The site on the SynChlorMet cassette protein ScmD mixes aromatic and aliphatic side chains with charged ones, along a set of strands and their neighbouring loops and helices. A nanobody binding there has to cover the greasy surface while leaving any charge or backbone group it buries with a suitable partner. All structures and binding outcomes here were computed, and none was measured.

Target sequence: MIKSEDKPVRNEMLVLREEFDDWAILFDPDTGEGFGLNPVSVFVWKHLDGQNTMTEITKKVLAHFDETPENAHDEINEFVENLLKKGYAGYET

Starting nanobody: QVQLQESGGGLVQPGGSLRLSCAASGSLSRFELLGWYRQAPGKQRELVAAILSGGGTHYADSVKGRFTISRDNAKNTVYLQMNSLKPEDTAVYYCTAVLKATHRLYWGQGTQVTVSS

In silico complex, binder last:
């Protein structure tokens, strides 16, 4: 379970392709596994730098995007937890 | 769980045409995105064309007006009609799909397109 004070870091071996205004892909070039990402997920991915807490990332999303769902915090946490499970993100020690 | 099989690649002269096919294992209605990426030697995969579940299409600038993506839901097949081919279109072309339910990304095995005189 990811915590609000955790500072996850993205696995930079993964490939992010931003293709058009509302669509991107993030994938492992060795396995071909990955996800389609919306603009919020891309923004979150770019802030997984080991310097931002989950709380700070959520605040930055809310400040950056004009309209977000009321459950945005839960969706951001779920997205990052899925990345952690896949090894697409981790923590600095 | 999702299998994508490309066909229709080959060697063609500049100015020629090819049609790529991608057969999916099951209904296309499961996907929020169906598309084609390509990868030339020494380059990263790049989007060529996509068709969204709502019917909207997107094309890379380099192929607009020359390539057309389409689908046949009854045959669970996606097509890429490629006209006026140029040497810079030489690449491995990958069929791409994203499931609605999981947002998981799937690739086919790729089909080689070579445009050379």
């Amino acid at each position: 379970m990811i915590k609000s004070e955790d500072k996850p870091v993205r696995n930079e071996m993964l490939v992010l392709r931003e293709e058009f205004d509302d669509w991107a892909i993030l994938f492992d070039p060795d396995t071909g596994e990955g996800f389609g990402l919306n603009p919020v997920s891309v923004f979150v991915w770019k802030h997984l730098d080991g310097q931002n807490t989950m709380t700070e990332i959520t605040k930055k999303v809310l400040a950056h995007f004009d309209e977000t769902p009321e459950n945005a915090h839960d969706e951001i946490n779920e997205f990052v937890e899925n990345l952690l499970k896949k090894g697409y993100a981790g923590y600095e020690t | 769980q999702v299998q994508l099989q490309e066909s229709g690649g080959g060697l063609v002269q500049p100015g020629g045409s090819l049609r790529l096919s991608c057969a999916a294992s099951g209904s296309l209605s499961r996907f929020e995105l169906l598309g084609w990426y390509r990868q030339a030697p020494g380059k990263q995969r790049e989007l060529v064309a996509a068709i969204l579940s709502g019917g909207g299409t997107h094309y890379a600038d380099s192929v607009k007006g020359r390539f057309t993506i389409s689908r046949d839901n009854a045959k669970n097949t996606v097509y890429l009609q490629m006209n006026s081919l140029k040497p810079e279109d030489t690449a491995v072309y990958y069929c791409t799909a994203v499931l609605k339910a999981t947002h998981r990304l799937y690739w086919g095995q790729g089909t080689q397109v070579t445009v050379s005189s």

Residues are numbered sequentially along each chain, not by an antibody scheme. Every swap was made in the nanobody, on the best design so far, here called the template.

In the starting model, CDR3 ran along a target strand, its His103 and Leu105 forming backbone hydrogen bonds with the target's Gly36 and Gly34, respectively. The nanobody's Leu33 and Val98 lay against target Trp23, while its framework reached target Arg17, Glu19, Phe20 and Ile25.

## Design 1: positions 98 and 105

Tyrosine in place of Val98, with lysine in place of Leu105, was predicted to be strongly deleterious. No reliable pose emerged. Val98 had rested on the target's Trp23 and Gly36, and Leu105 among its Ile25, Phe27 and Phe35. Crowding by the ring or burial of the charge could each have been responsible.

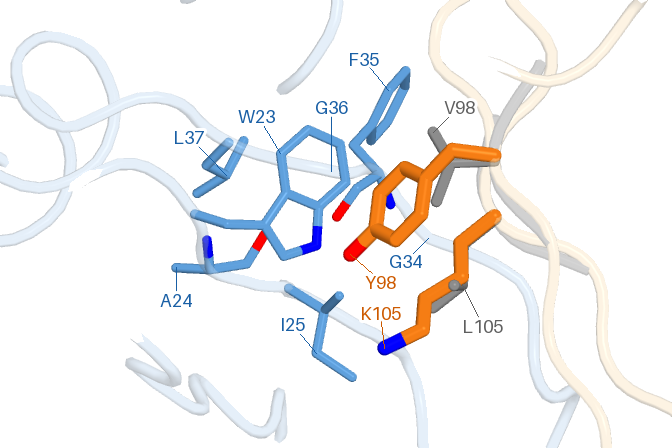
Tyr98 and Lys105 laid onto the template's pose near target Trp23, Ile25 and Phe35, with old side chains gray, new ones orange and target residues blue. In every panel, a dashed line is a polar contact in that particular model; the text goes by what most predictions agree on, which may be fewer bonds.

## Design 2: position 52

Proline in place of Leu52 was predicted to weaken binding. The leucine had no steady partner, whereas proline touched the target's Phe20. However, the nanobody's Val98 lost target Trp23 and its Leu105 lost target Phe27, so the rigid ring may have disturbed the wider fit.

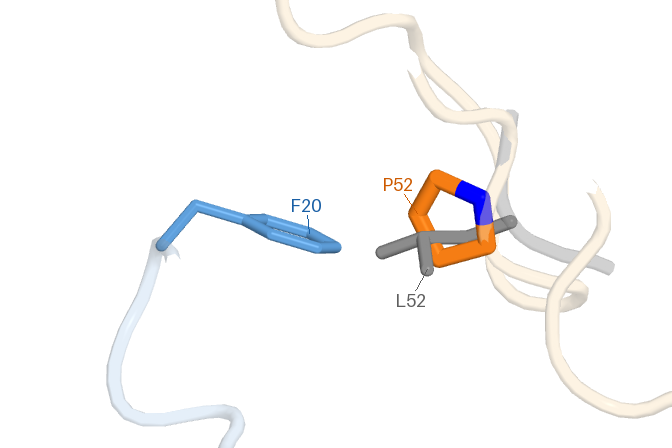
Proline in place of Leu52 beside target Phe20, with the old binder laid onto the new pose.

## Design 3: positions 98 and 105

With asparagine in place of Val98 and tryptophan in place of Leu105, the design was expected to be a much weaker binder. The complex could not be modelled with confidence. Asparagine brought a polar amide to a nonpolar contact, and tryptophan may have been too bulky for the leucine's space.

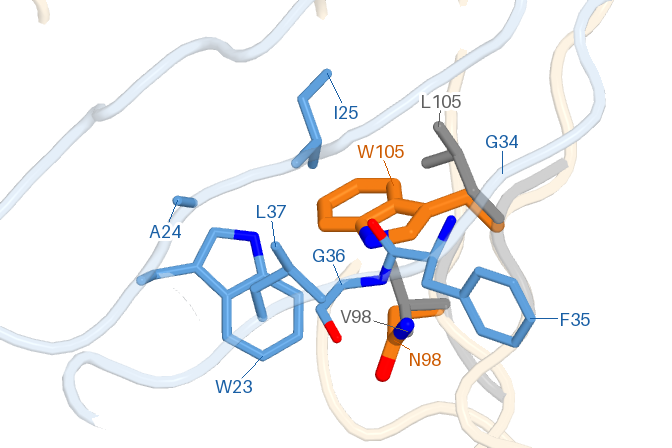
Asn98 and Trp105 laid onto the template's pose near target Trp23, Ile25 and Phe35.

## Design 4: positions 58 and 103

The calculation was indifferent to tyrosine in place of His58 combined with asparagine in place of His103. Tyrosine lay on the target's Phe20 as histidine had, and asparagine kept the backbone bond to target Gly36. Each did its predecessor's job, and the template stood.

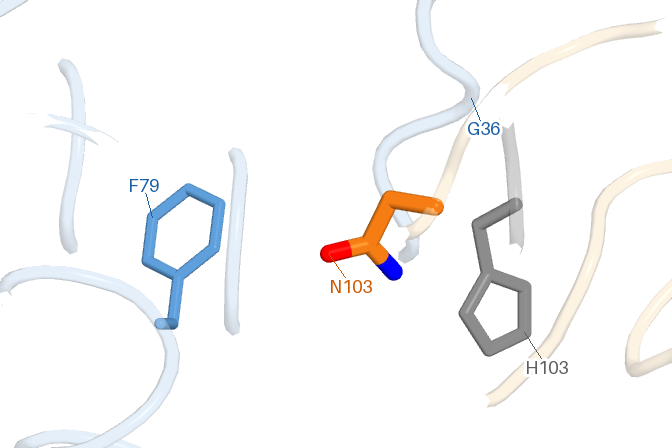
Asparagine in place of His103, with target Gly36 and Phe79.

## Design 5: positions 32 and 98

Aspartate in place of Glu32 and alanine in place of Val98 were together predicted to impair binding. Glu32 had held no steady contact, and aspartate only grazed the target's Trp23 and Asn38. Alanine gave up Trp23 and scarcely reached target Gly36, while the nanobody's Trp107 lost its hydrogen bond to target Gly32. Lost nonpolar bulk was a plausible cause, though untested alone.

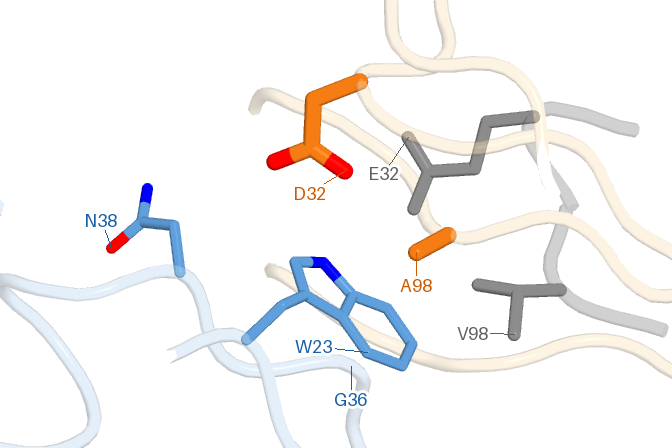
Asp32 and Ala98 with target Trp23, Gly36 and Asn38.

## Design 6: positions 56 and 103

Serine in place of Gly56, alongside glycine in place of His103, was disfavored by the calculation. Position 56 stayed clear of the target, and the backbone bond from position 103 to target Gly36 survived. The contacts left this unexplained, although glycine may have loosened CDR3.

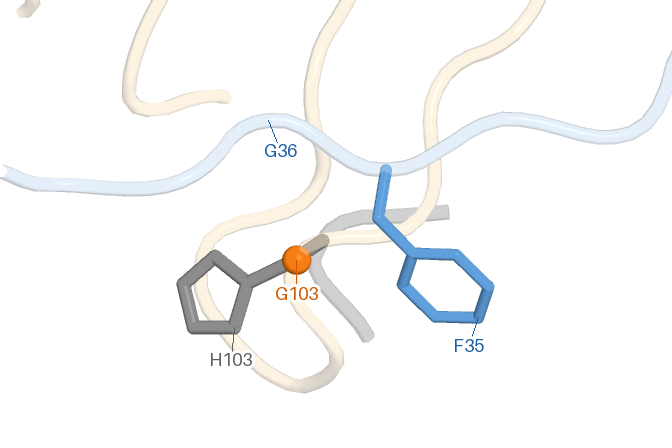
Glycine in place of His103, with target Phe35 and Gly36.

## Design 7: positions 33 and 102

Methionine in place of Leu33, with aspartate in place of Thr102, was predicted to be neutral and was not kept. Methionine offered the target's Trp23 a similar nonpolar surface. Position 102 only brushed target Phe35 before and after, probably leaving the new charge in water.

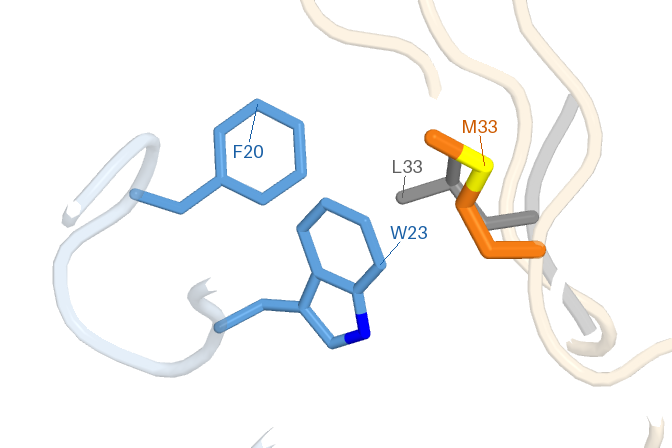
Methionine in place of Leu33, with target Phe20 and Trp23.

## Design 8: positions 98 and 105

Threonine in place of Val98 and tyrosine in place of Leu105 were predicted to weaken binding severely. Again there was no trustworthy pose. Threonine has nearly valine's shape, which cast some suspicion on the tyrosine's fit between the target's Ile25 and Phe35, but burying threonine's hydroxyl could also have been costly.

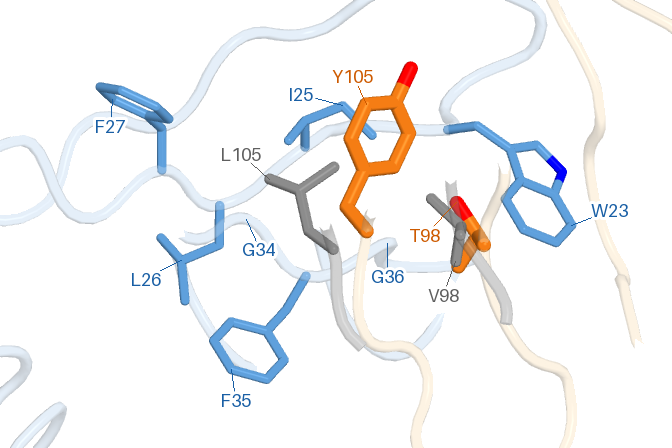
Thr98 and Tyr105 laid onto the template's pose near target Trp23, Ile25, Phe27 and Phe35.

## Design 9: position 104

Leucine in place of Arg104 was expected to leave binding about the same, so the template stayed. Leucine kept the contact with the target's Phe35 and turned a like-charge approach to its Lys86 into simple packing. Any benefit may have been cancelled as the nanobody's Val98, Leu105 and Trp107 each lost some packing.

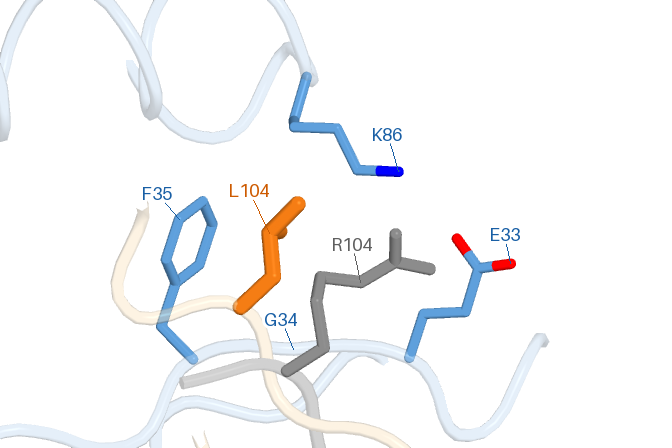
Leucine in place of Arg104, with target Glu33, Phe35 and Lys86.

## Design 10: positions 33 and 103

Arginine in place of Leu33, with asparagine in place of His103, was predicted to strengthen binding greatly, and this became the template. Arginine still lay on the target's Trp23, but also reached its Phe20 and formed a salt bridge with its Glu19. A long chain ending in a positive charge seemed well suited to aromatic rings flanked by acids.

Asn103 kept the backbone bond and added packing against target Phe35 and Leu37, while the nanobody's Glu32 gained a hydrogen bond to target Asn38. Asn103 had been part of the neutral design 4, which pointed toward the arginine without isolating it.

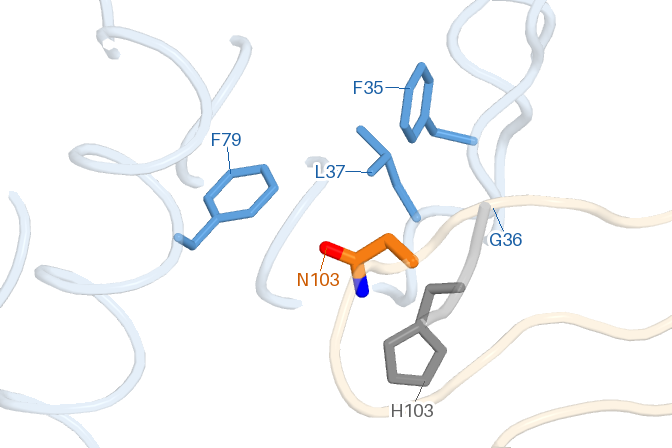
Asparagine in place of His103, with target Phe35, Gly36, Leu37 and Phe79.

## Design 11: position 34

Asparagine in place of Leu34 was predicted to make no real difference and was dropped. Neither side chain had a steady contact with the target.

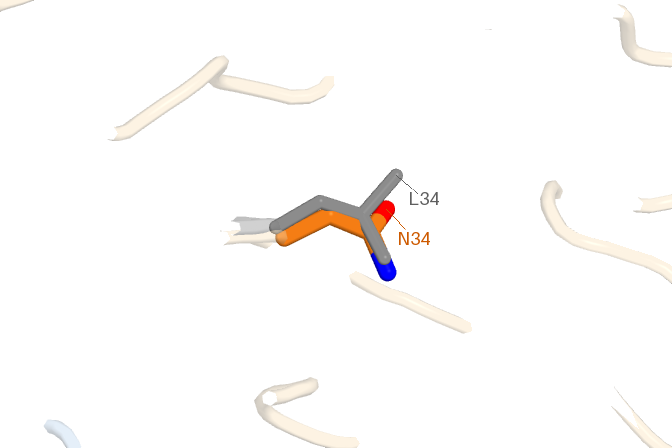
Asparagine in place of Leu34, with no target residue close enough to draw.

## Design 12: position 52

Asparagine in place of Leu52 was favored by the calculation and was carried forward. Both residues lay against the target's Trp23, so the differences appeared elsewhere. The nanobody's Arg33 moved its salt bridge from target Glu19 to Asp21, and its Tyr37 regained packing on target Glu19 and Ile25, lost in design 10. A compact, neutral amide may have suited this polar rim and given the arginine room to turn.

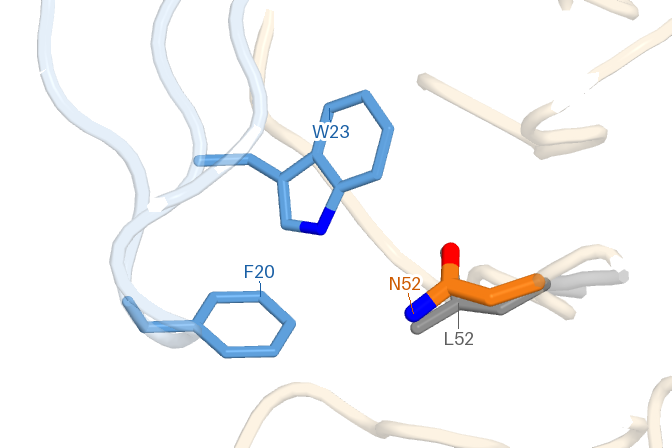
Asparagine in place of Leu52, with target Phe20 and Trp23.

## Design 13: positions 52 and 103

Aspartate in place of both Asn52 and Asn103 was predicted to be highly deleterious. The pose shifted. Asp52 left the target's Trp23 for Phe20 and sat near the like charge of its Asp21, which lost the salt bridge from the nanobody's Arg33. Asp103 kept its backbone bond but lost target Phe35. Repulsion and an unpartnered charge were both plausible costs.

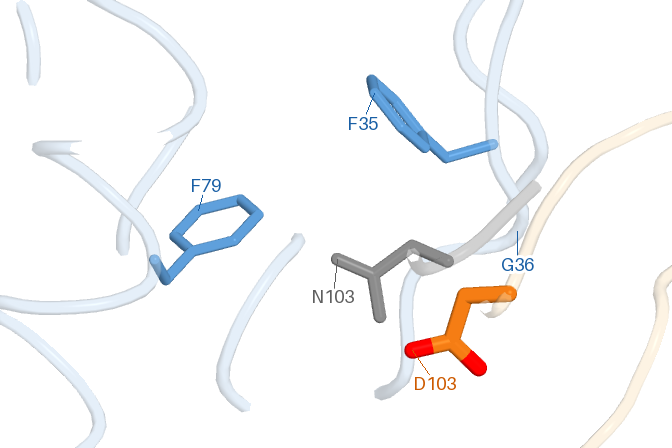
Aspartate in place of Asn103, with target Phe35, Gly36 and Phe79.

## Design 14: positions 33 and 52

Putting leucine back in place of both Arg33 and Asn52 was expected to give a far weaker binder. Both leucines covered the target's Phe20 and Trp23, but the salt bridge to its Asp21 was gone. Only Asn103 now differed from the start, so that swap alone apparently could not sustain the gains, and nonpolar packing did not seem to replace the charge pair.

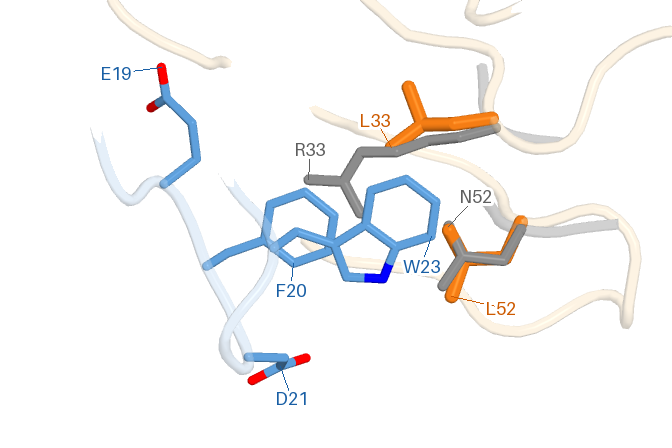
Leu33 and Leu52 with target Glu19, Phe20, Asp21 and Trp23.

## Design 15: positions 59 and 105

Proline in place of Tyr59, with glutamate in place of Leu105, was predicted to impair binding sharply. Position 59 hardly met the target's Phe20 in either form. Glutamate retained target Ile25 and the backbone bond to Gly34, but lost Phe35. A carboxylate probably suited this greasy patch poorly, though proline may also have distorted the nanobody's strand.

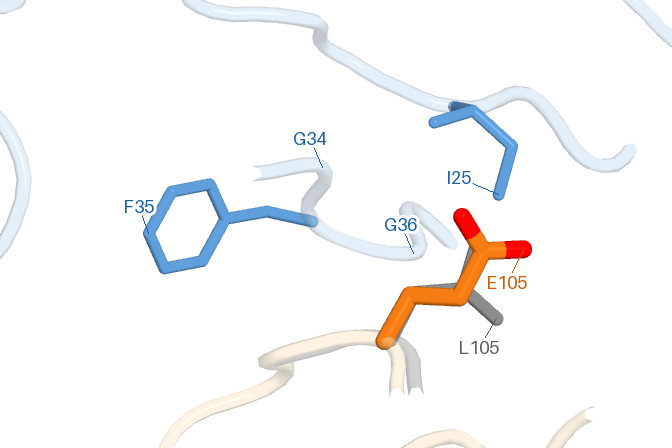
Glutamate in place of Leu105, with target Ile25, Gly34, Phe35 and Gly36.

## Design 16: positions 30 and 104

Glycine in place of Arg30 and tyrosine in place of Arg104 were predicted to improve binding, and both entered the template. Position 30 had no steady contact either way. Tyr104 stayed on the target's Phe35 but gave up a salt bridge that arginine had by then formed with target Glu33. The nanobody's Asn103 and the backbone of its Ala101 gained hydrogen bonds to target Asn82, and Asn103 also met target Phe79. The ring may have settled CDR3 toward that helix, but the glycine's share was unknown.

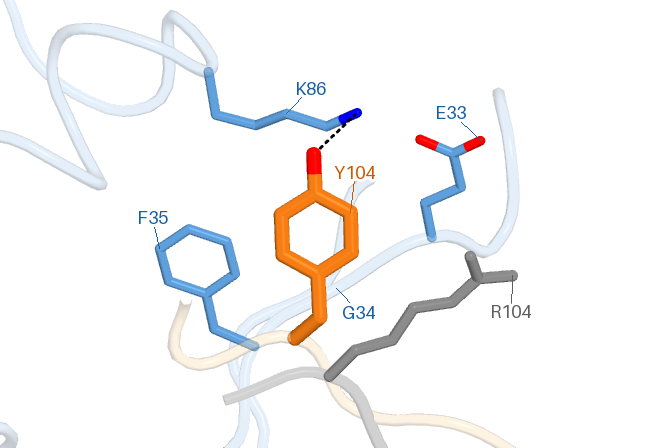
Tyrosine in place of Arg104, with target Glu33, Phe35 and Lys86.

## Design 17: positions 58 and 103

The calculation strongly disfavored tyrosine in place of His58 together with leucine in place of Asn103. The nanobody sat differently, with position 58 moving from the target's Asp21 to Phe20. Leu103 kept the backbone bond but turned to target Trp23, abandoning Phe35, Phe79 and the hydrogen bond to Asn82. Tyr58 had been tolerated in design 4, so the lost amide was the likelier cause, although the template had since changed.

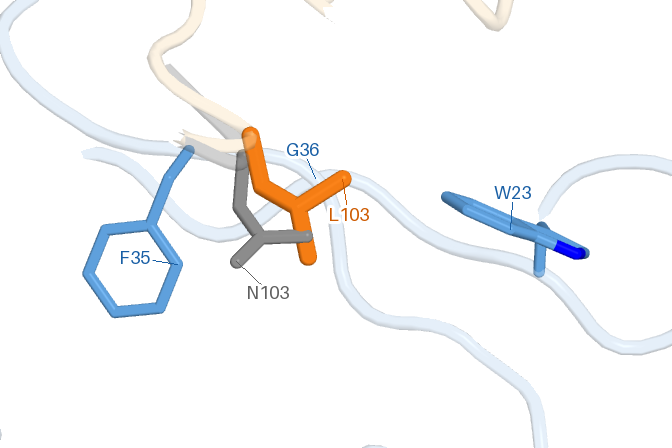
Leucine in place of Asn103 near target Trp23, Phe35 and Gly36, with the old binder laid onto the new pose.

## What the predictions favor at this site

Design 16 was the best overall, carrying Gly30, Arg33, Asn52, Asn103 and Tyr104. Its interface was modelled with confidence, and it was predicted to bind far more strongly than the start.

Final nanobody: QVQLQESGGGLVQPGGSLRLSCAASGSLSGFERLGWYRQAPGKQRELVAAINSGGGTHYADSVKGRFTISRDNAKNTVYLQMNSLKPEDTAVYYCTAVLKATNYLYWGQGTQVTVSS

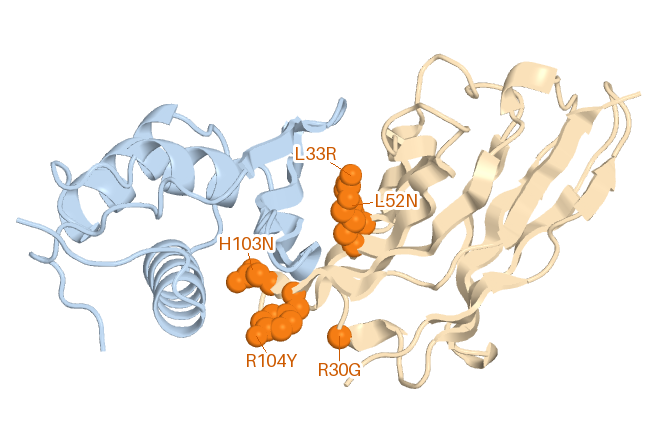
The whole final complex, with the target pale blue, the nanobody pale orange and side chains that differ from the start as orange spheres.

The predictions favored a CDR3 paired backbone to backbone with the target's Gly34 and Gly36, with Val98 and Leu105 as moderately sized aliphatic anchors. Every design that altered either was disfavored, though always with a second swap present. Beside them, the preferred design had a neutral amide at position 103 for target Asn82 and an aromatic ring at 104 for target Phe35.

Around the target's Trp23 and Asp21, the calculation preferred a long, positive side chain at position 33 with a small, neutral, polar one at 52. The framework's Tyr37, Arg45, Leu47 and Trp107, never varied, covered target Arg17, Glu19, Phe20 and Ile25.

On these predictions, the things to avoid were proline at position 52 and, less certainly because they came in paired swaps, acids at 52 or 103, glycine or leucine at 103, charges or large rings at 105, and smaller, bulkier or polar replacements for Val98.